# Swap by swap: a minibinder against a bacterial GIY-YIG domain-containing protein

The target was a bacterial GIY-YIG domain-containing protein.

Target sequence: MEKQSKKYYFYVLRCRDATFYTGFSTDVTKRVKTHNLGKGAKYTRNRRPVELIYYEEFQTKSQALKKEYAFKHLTRKQKEDYLREHRVSEEFLLK

Starting binder sequence: SNAEKRRKERIEDSLITKIEATVARIGILFWALEKQEKKEGGRKIPSKKVARLQRQIAANSAREEMLNAMIDEYVAMKLEIEANQ

In silico complex, binder last:
Amino acid sequence: MEKQSKKYYFYVLRCRDATFYTGFSTDVTKRVKTHNLGKGAKYTRNRRPVELIYYEEFQTKSQALKKEYAFKHLTRKQKEDYLREHRVSEEFLLK
Amino acid sequence: SNAEKRRKERIEDSLITKIEATVARIGILFWALEKQEKKEGGRKIPSKKVARLQRQIAANSAREEMLNAMIDEYVAMKLEIEANQ
Repeated sequence: MEKQSKKYYFYVLRCRDATFYTGFSTDVTKRVKTHNLGKGAKYTRNRRPVELIYYEEFQTKSQALKKEYAFKHLTRKQKEDYLREHRVSEEFLLK
Repeated sequence: SNAEKRRKERIEDSLITKIEATVARIGILFWALEKQEKKEGGRKIPSKKVARLQRQIAANSAREEMLNAMIDEYVAMKLEIEANQ
């Protein structure tokens, strides 16, 4: 019987103030619920509701974390370009 | 009780603070790794310095994953209890 492989996610939230929050998780659905209860991060607590607009699955933790770090250091325009290239709707990219 | 609610909130805020500190440390480690890799010219086999930074990133990443799982599981249990009323 094959072992079920663990999967690692990079994800992006759009906050109420139209800013982006970027994170790492092994269970994005639970993570988003935690954010919306004000228990996810201090940044998102006062910017609720937050909405998951993008996630990307990786087979290794290192790949997901590298993506998170790289995305966090993009400018807003670069983040929008990346998300647009990955089919995120324009309505979620507006300031 | 109100005392239990405040205790739970302090535990949750402590976990959030630890998560944020761990995330900040990972960012510092990635910055240091990028700087060291640029200095070394993109070797195929990492130097001892690069390998140590990679291990530190892995350790802090495991800590972040554990802390996220703890707060998420705590929240999930809380929601399940409420749904079973």

All structures and outcomes here were computed, and none was tested by experiment.

## 1. E9W, N68Y and V75T

The first candidate combined E9W in binder helix 1 with N68Y and V75T in helix 2, and was computed to be unfavorable. E9 had only grazed target K39, but N68 had hydrogen-bonded to target R31, and V75 had rested against target T34, L37 and K39. The candidate could not be placed reliably, so no single swap could be blamed.

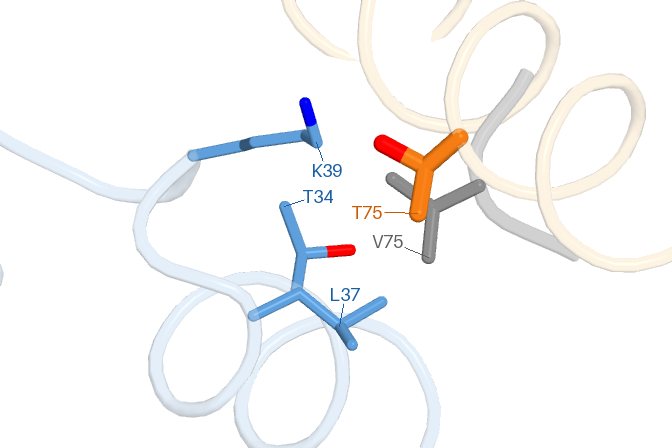
V75T near target T34, L37 and K39, with the old side chain gray, the new one orange and target residues blue. These views use one predicted model apiece and draw its polar contacts as dashes; the text goes by what most predictions agree on, which may be fewer bonds.

## 2. E12L and N68D

Pairing E12L in helix 1 with N68D gave a predicted loss against the starting design. Leucine could not keep E12's salt bridge to target K39, and aspartate replaced the amide bonded to target R31. No dependable binding geometry emerged to show which mattered, and the start remained the best design so far.

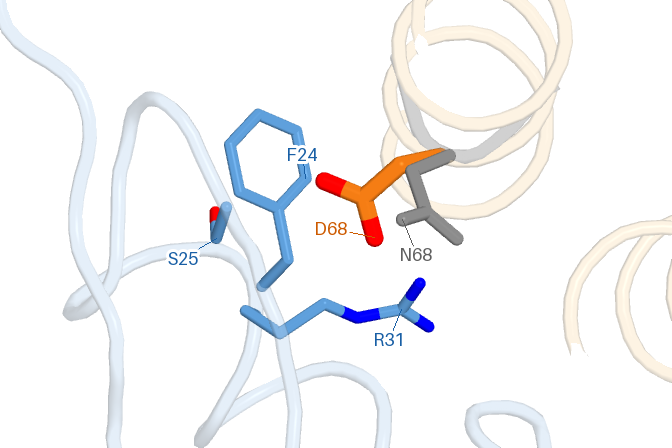
N68D, laid onto the earlier design's pose, beside target F24, S25 and R31.

## 3. E12L and I16W

E12L together with I16W, a turn further along helix 1, was favored by the calculation. L12 gave up the salt bridge but still lay against target K39. Where I16 had touched target K39, A41 and K42, tryptophan spread across target R31, H35, G40 and A41 and hydrogen-bonded to the K39 backbone.

Binder T17 and E20 let go of target K42, while binder I26, F30 and S61 gained contacts along the target's K61–L65 stretch. A broad ring plausibly suited the exposed backbone around target G40, although neither swap was tested alone. Both were carried forward.

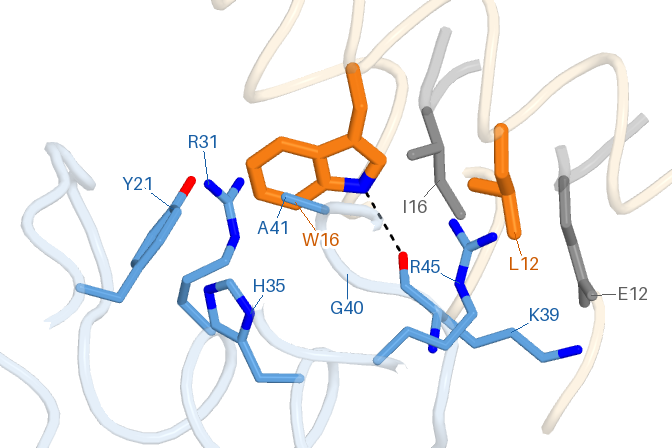
I16W and E12L with target R31, H35, K39, G40 and A41.

## 4. I71V

The helix 2 swap I71V left the prediction essentially unchanged. Isoleucine had only brushed target T34, and valine stayed at the fringe of target R31 and T34, so the missing methyl group probably contributed little. The swap was not kept.

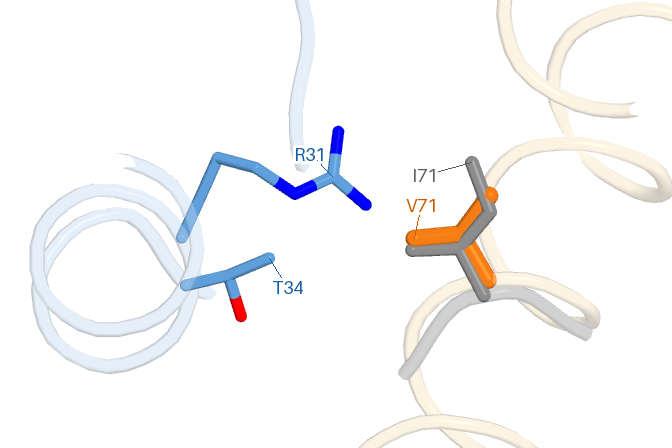
I71V beside target R31 and T34.

## 5. V75Y

A large predicted loss followed from V75Y alone. Valine had sat against target K39, and with tyrosine the binder found no convincing placement. The likeliest reading was that this spot lacked room for a large ring. V75 stayed.

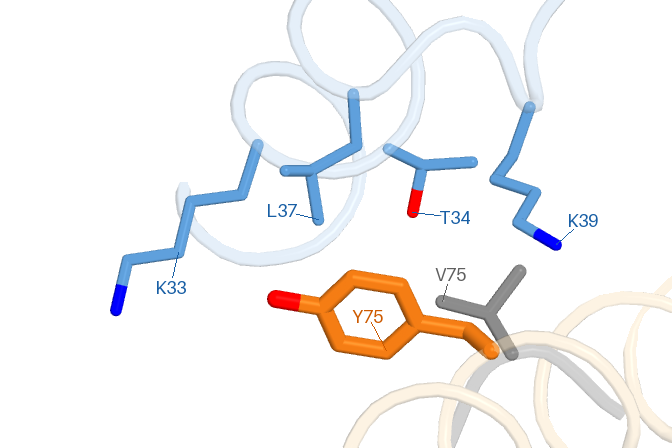
V75Y among target K33, T34, L37 and K39.

## 6. E64V

E64V, in helix 2, was computed to be strongly favorable. Glutamate had touched target F24, whereas valine reached both F24 and L65. New contacts also formed between binder V23 and target Y69, binder S61 and target S62, and binder N68 and target F24.

Burying a carboxylate strips away its water at a cost, so a nonpolar side chain probably suited this greasy patch better in this arrangement. The candidate became the best design so far.

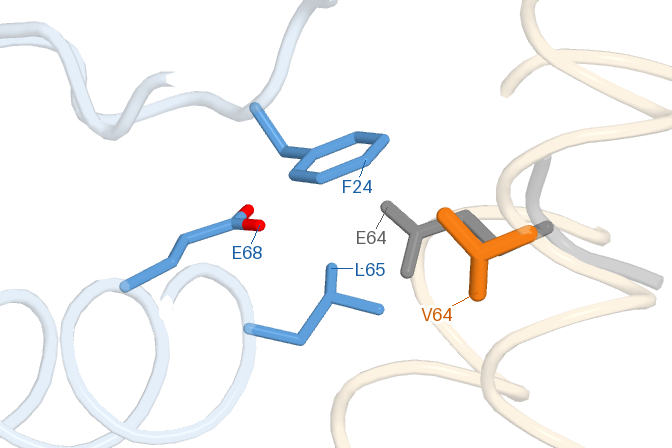
E64V with target F24, L65 and E68.

## 7. E20D

Shortening a helix 1 side chain with E20D made no appreciable computed difference. Glutamate had only skimmed target Y21 and A41, and aspartate made no lasting contact, which suggested there was little to lose. E20 was retained.

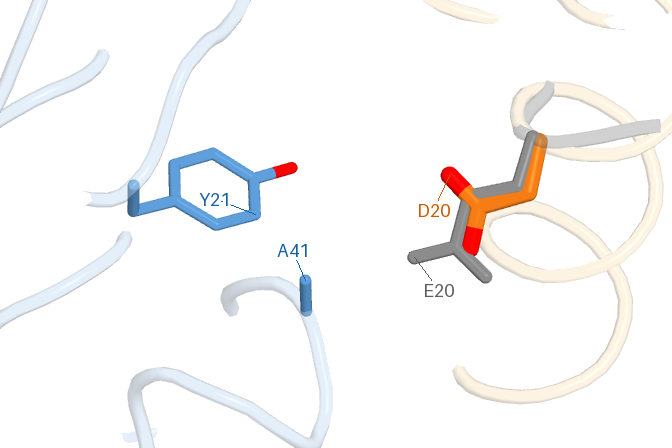
E20D near target Y21 and A41.

## 8. V23H and S61I

The calculation strongly disfavored V23H in helix 1 combined with S61I in helix 2. V23 had leaned on target E68 and Y69; histidine hydrogen-bonded to E68 and touched target L65. Isoleucine kept serine's contacts with target K61 and S62 and also reached L65.

Meanwhile, binder I26 lost target L65 and binder F30 lost target S62. The bulkier newcomers may have displaced useful neighbors, a cost that a new hydrogen bond need not repay. Both swaps were dropped.

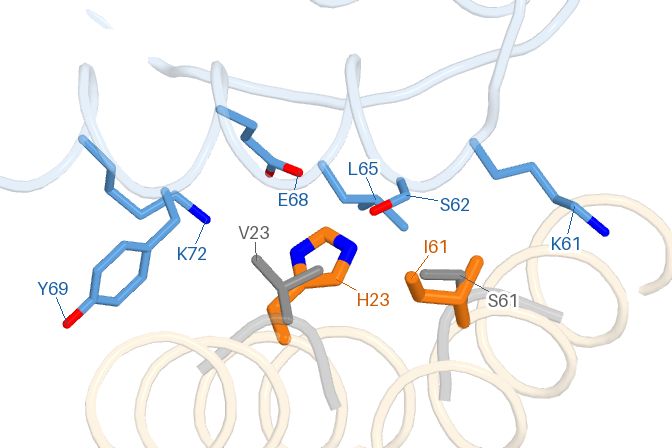
V23H and S61I with target K61, S62, L65, E68 and Y69.

## 9. A62Y and V64M

With A62Y and V64M in helix 2, the prediction stayed about level with the best design so far. Binder position 62 hardly reached target K61 as either residue. Methionine covered target F24 and L65 as valine had, apparently doing the same nonpolar job. Neither swap was adopted.

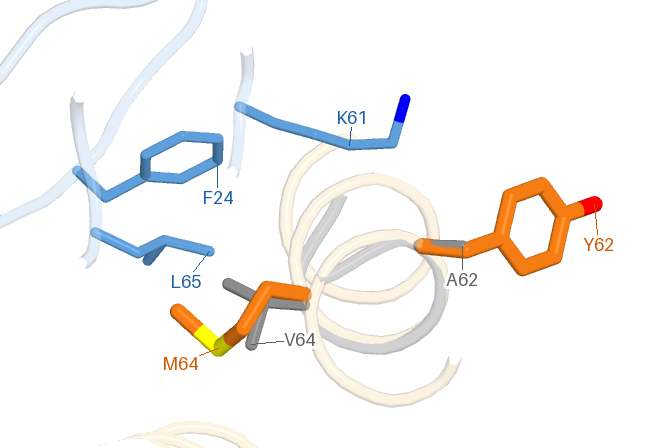
V64M and A62Y near target F24, K61 and L65.

## 10. N68D

On its own, N68D was computed to be roughly neutral and was not kept. Aspartate preserved the contact with target F24 and the backbone hydrogen bond to target R31, while the side-chain hydrogen bond to R31 became a salt bridge. The added attraction may have been offset by the cost of shedding water. The same swap had been part of a predicted loss in candidate 2, so its setting probably mattered.

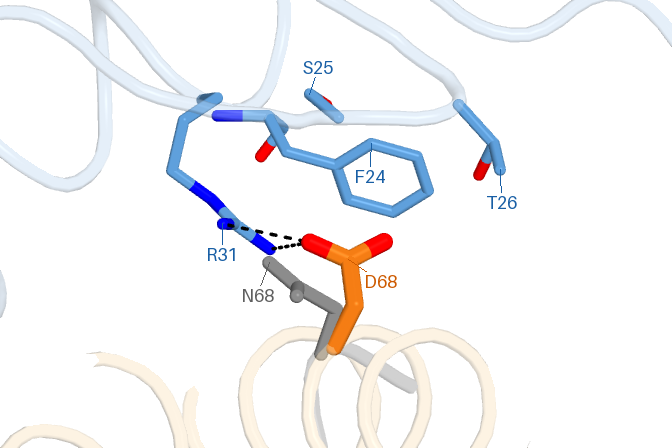
N68D beside target F24, S25, T26 and R31.

## 11. W16Y and V64F

W16Y with V64F produced a large predicted loss. W16 had spanned target R31, H35, G40 and A41 and hydrogen-bonded to the backbone of target K39 and G40, while V64 had fitted against target F24 and L65. Tyrosine may have matched the loop poorly, or phenylalanine may have crowded its patch. Without a trustworthy model of the complex, the cause stayed open, and both were discarded.

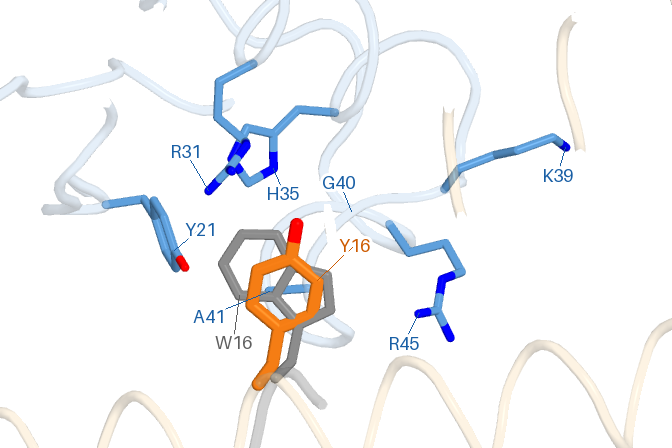
W16Y with target R31, H35, K39, G40 and A41.

## 12. I26L, V64E and K78L

I26L in helix 1, with V64E and K78L in helix 2, brought a predicted gain. L26 stayed against target L65. The restored E64 gave up that leucine but kept target F24 and formed a salt bridge with target K61. Binder K78 had held a positive charge near target K39, and leucine now nestled against that lysine instead.

Elsewhere, binder E20 gained a hydrogen bond to target Y21, and binder I28 took over from V23 at target Y69. Relief of charge repulsion was a plausible contributor, and E64 now had a charged partner that it had lacked just before candidate 6. The effects could not be separated, and all three swaps were carried forward.

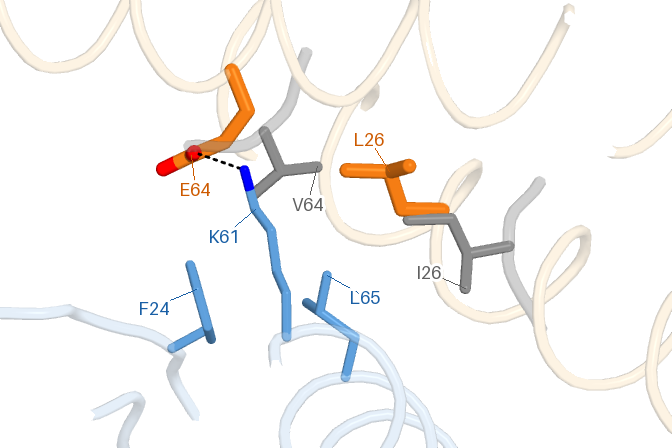
V64E and I26L with target F24, K61 and L65.

## 13. V23L

The calculation was largely indifferent to V23L. Leucine kept valine's contact with target F24 and added target L65, but binder E64 lost its own hold on F24. This looked like an even trade, and V23 stayed.

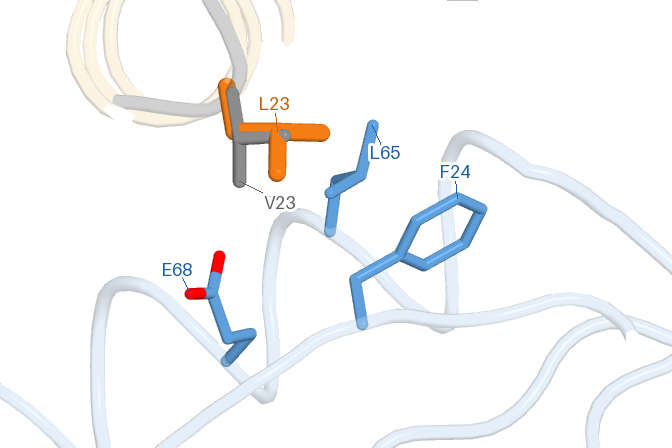
V23L near target F24, L65 and E68.

## 14. L12P, W16T and D72Y

The candidate carrying L12P, W16T and D72Y was computed to be highly unfavorable and was set aside. No credible bound arrangement was found, and each swap offered a possible reason. Proline could have distorted helix 1 where L12 met target K39, threonine was too small to cover tryptophan's footprint, and tyrosine removed the helix 2 salt bridge to target K30.

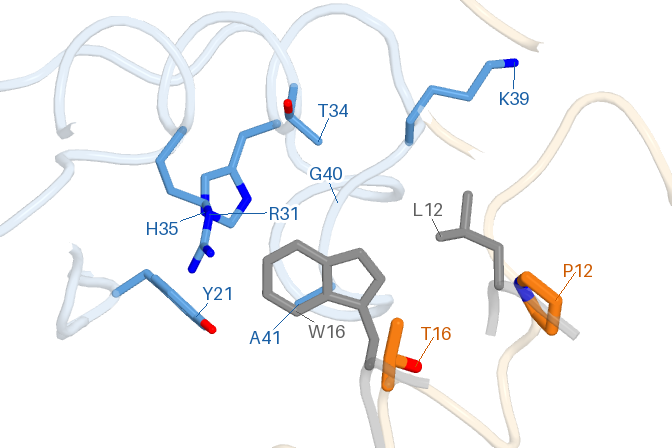
W16T and L12P, laid onto the earlier design's pose, with target R31, H35, K39, G40 and A41.

## 15. V23I, F30Y and W31I

Three helix 1 swaps, V23I, F30Y and W31I, amounted to no clear predicted change. I23 added target L65 to its contact with F24. Y30 kept target S62, L65 and K66 but not K61. I31 still lay against target K66 and Y69, without tryptophan's hydrogen bond to the K66 backbone. Largely preserved packing probably explained the tie, and none was kept.

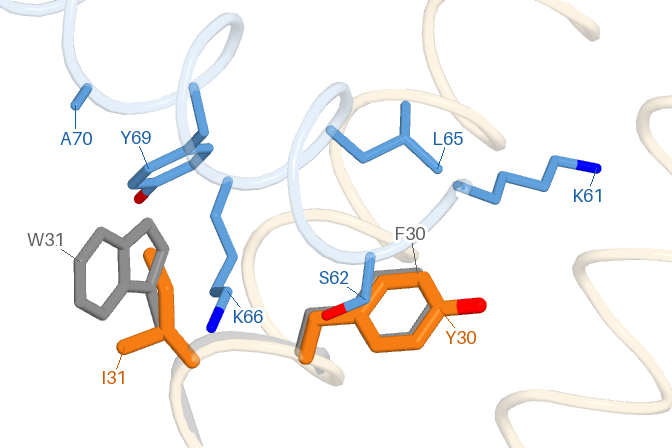
F30Y and W31I along target K61, S62, L65, K66 and Y69.

## 16. W16F

W16F came out about even in the calculation. Phenylalanine covered target R31, H35, G40 and A41 just as tryptophan had, but could not hydrogen-bond to the target K39 backbone. This single swap suggested that ring packing mattered more than that bond. W16 remained.

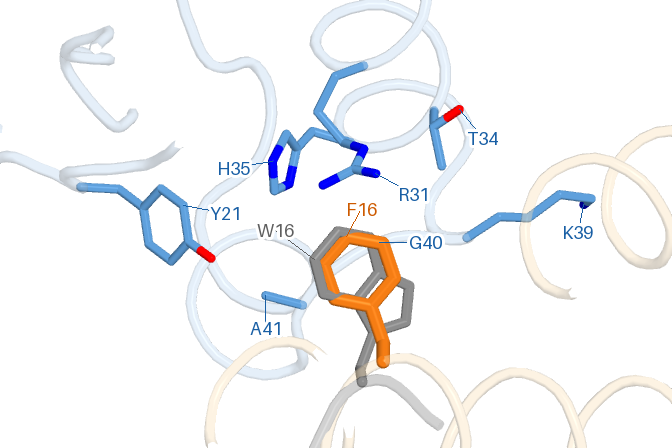
W16F among target R31, H35, K39, G40 and A41.

## 17. L79V

Near the end of helix 2, L79V gave neither a predicted gain nor a loss. Leucine had touched target L37, and valine touched target K39 instead, apparently a comparable contact. The swap was not adopted.

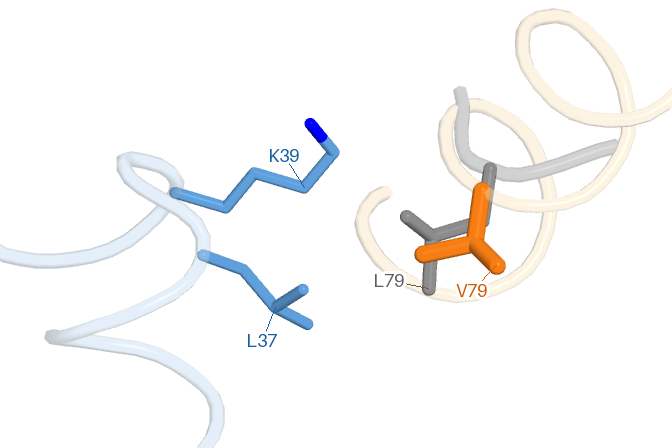
L79V beside target L37 and K39.

## The final design and what the target wants

Candidate 12 was the best overall, a large predicted gain over the start. It differed by E12L, I16W, I26L and K78L, with position 64 back at glutamate.

Final binder sequence: SNAEKRRKERILDSLWTKIEATVARLGILFWALEKQEKKEGGRKIPSKKVARLQRQIAANSAREEMLNAMIDEYVAMLLEIEANQ

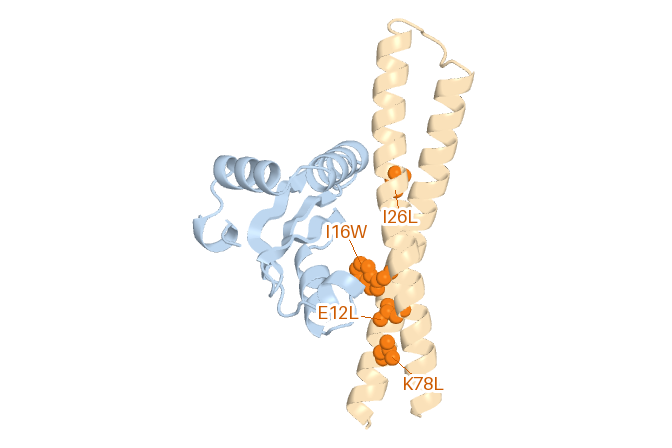
The whole final complex, with the target pale blue, the binder pale orange and side chains that differ from the start as orange spheres.

Around the target's K39–A41 loop, the predictions favored tryptophan or phenylalanine at binder position 16, with aliphatic side chains at 12, 75 and 78 against target K39. Across target F24, L65, K66 and Y69, they favored nonpolar or aromatic residues at binder positions 23, 26, 28, 30 and 31. Binder position 64 suited valine or methionine, or glutamate in a design that paired it with target K61. Binder acids at 13, 34, 65, 72 and 82 complemented the target's lysines and arginines, though none was tested alone.

The clearest thing to avoid was a bulky ring at binder position 75. The calculation also disfavored combinations that put proline at 12, threonine or tyrosine at 16, phenylalanine at 64, or histidine at 23 with isoleucine at 61, although the share of each swap remained unknown.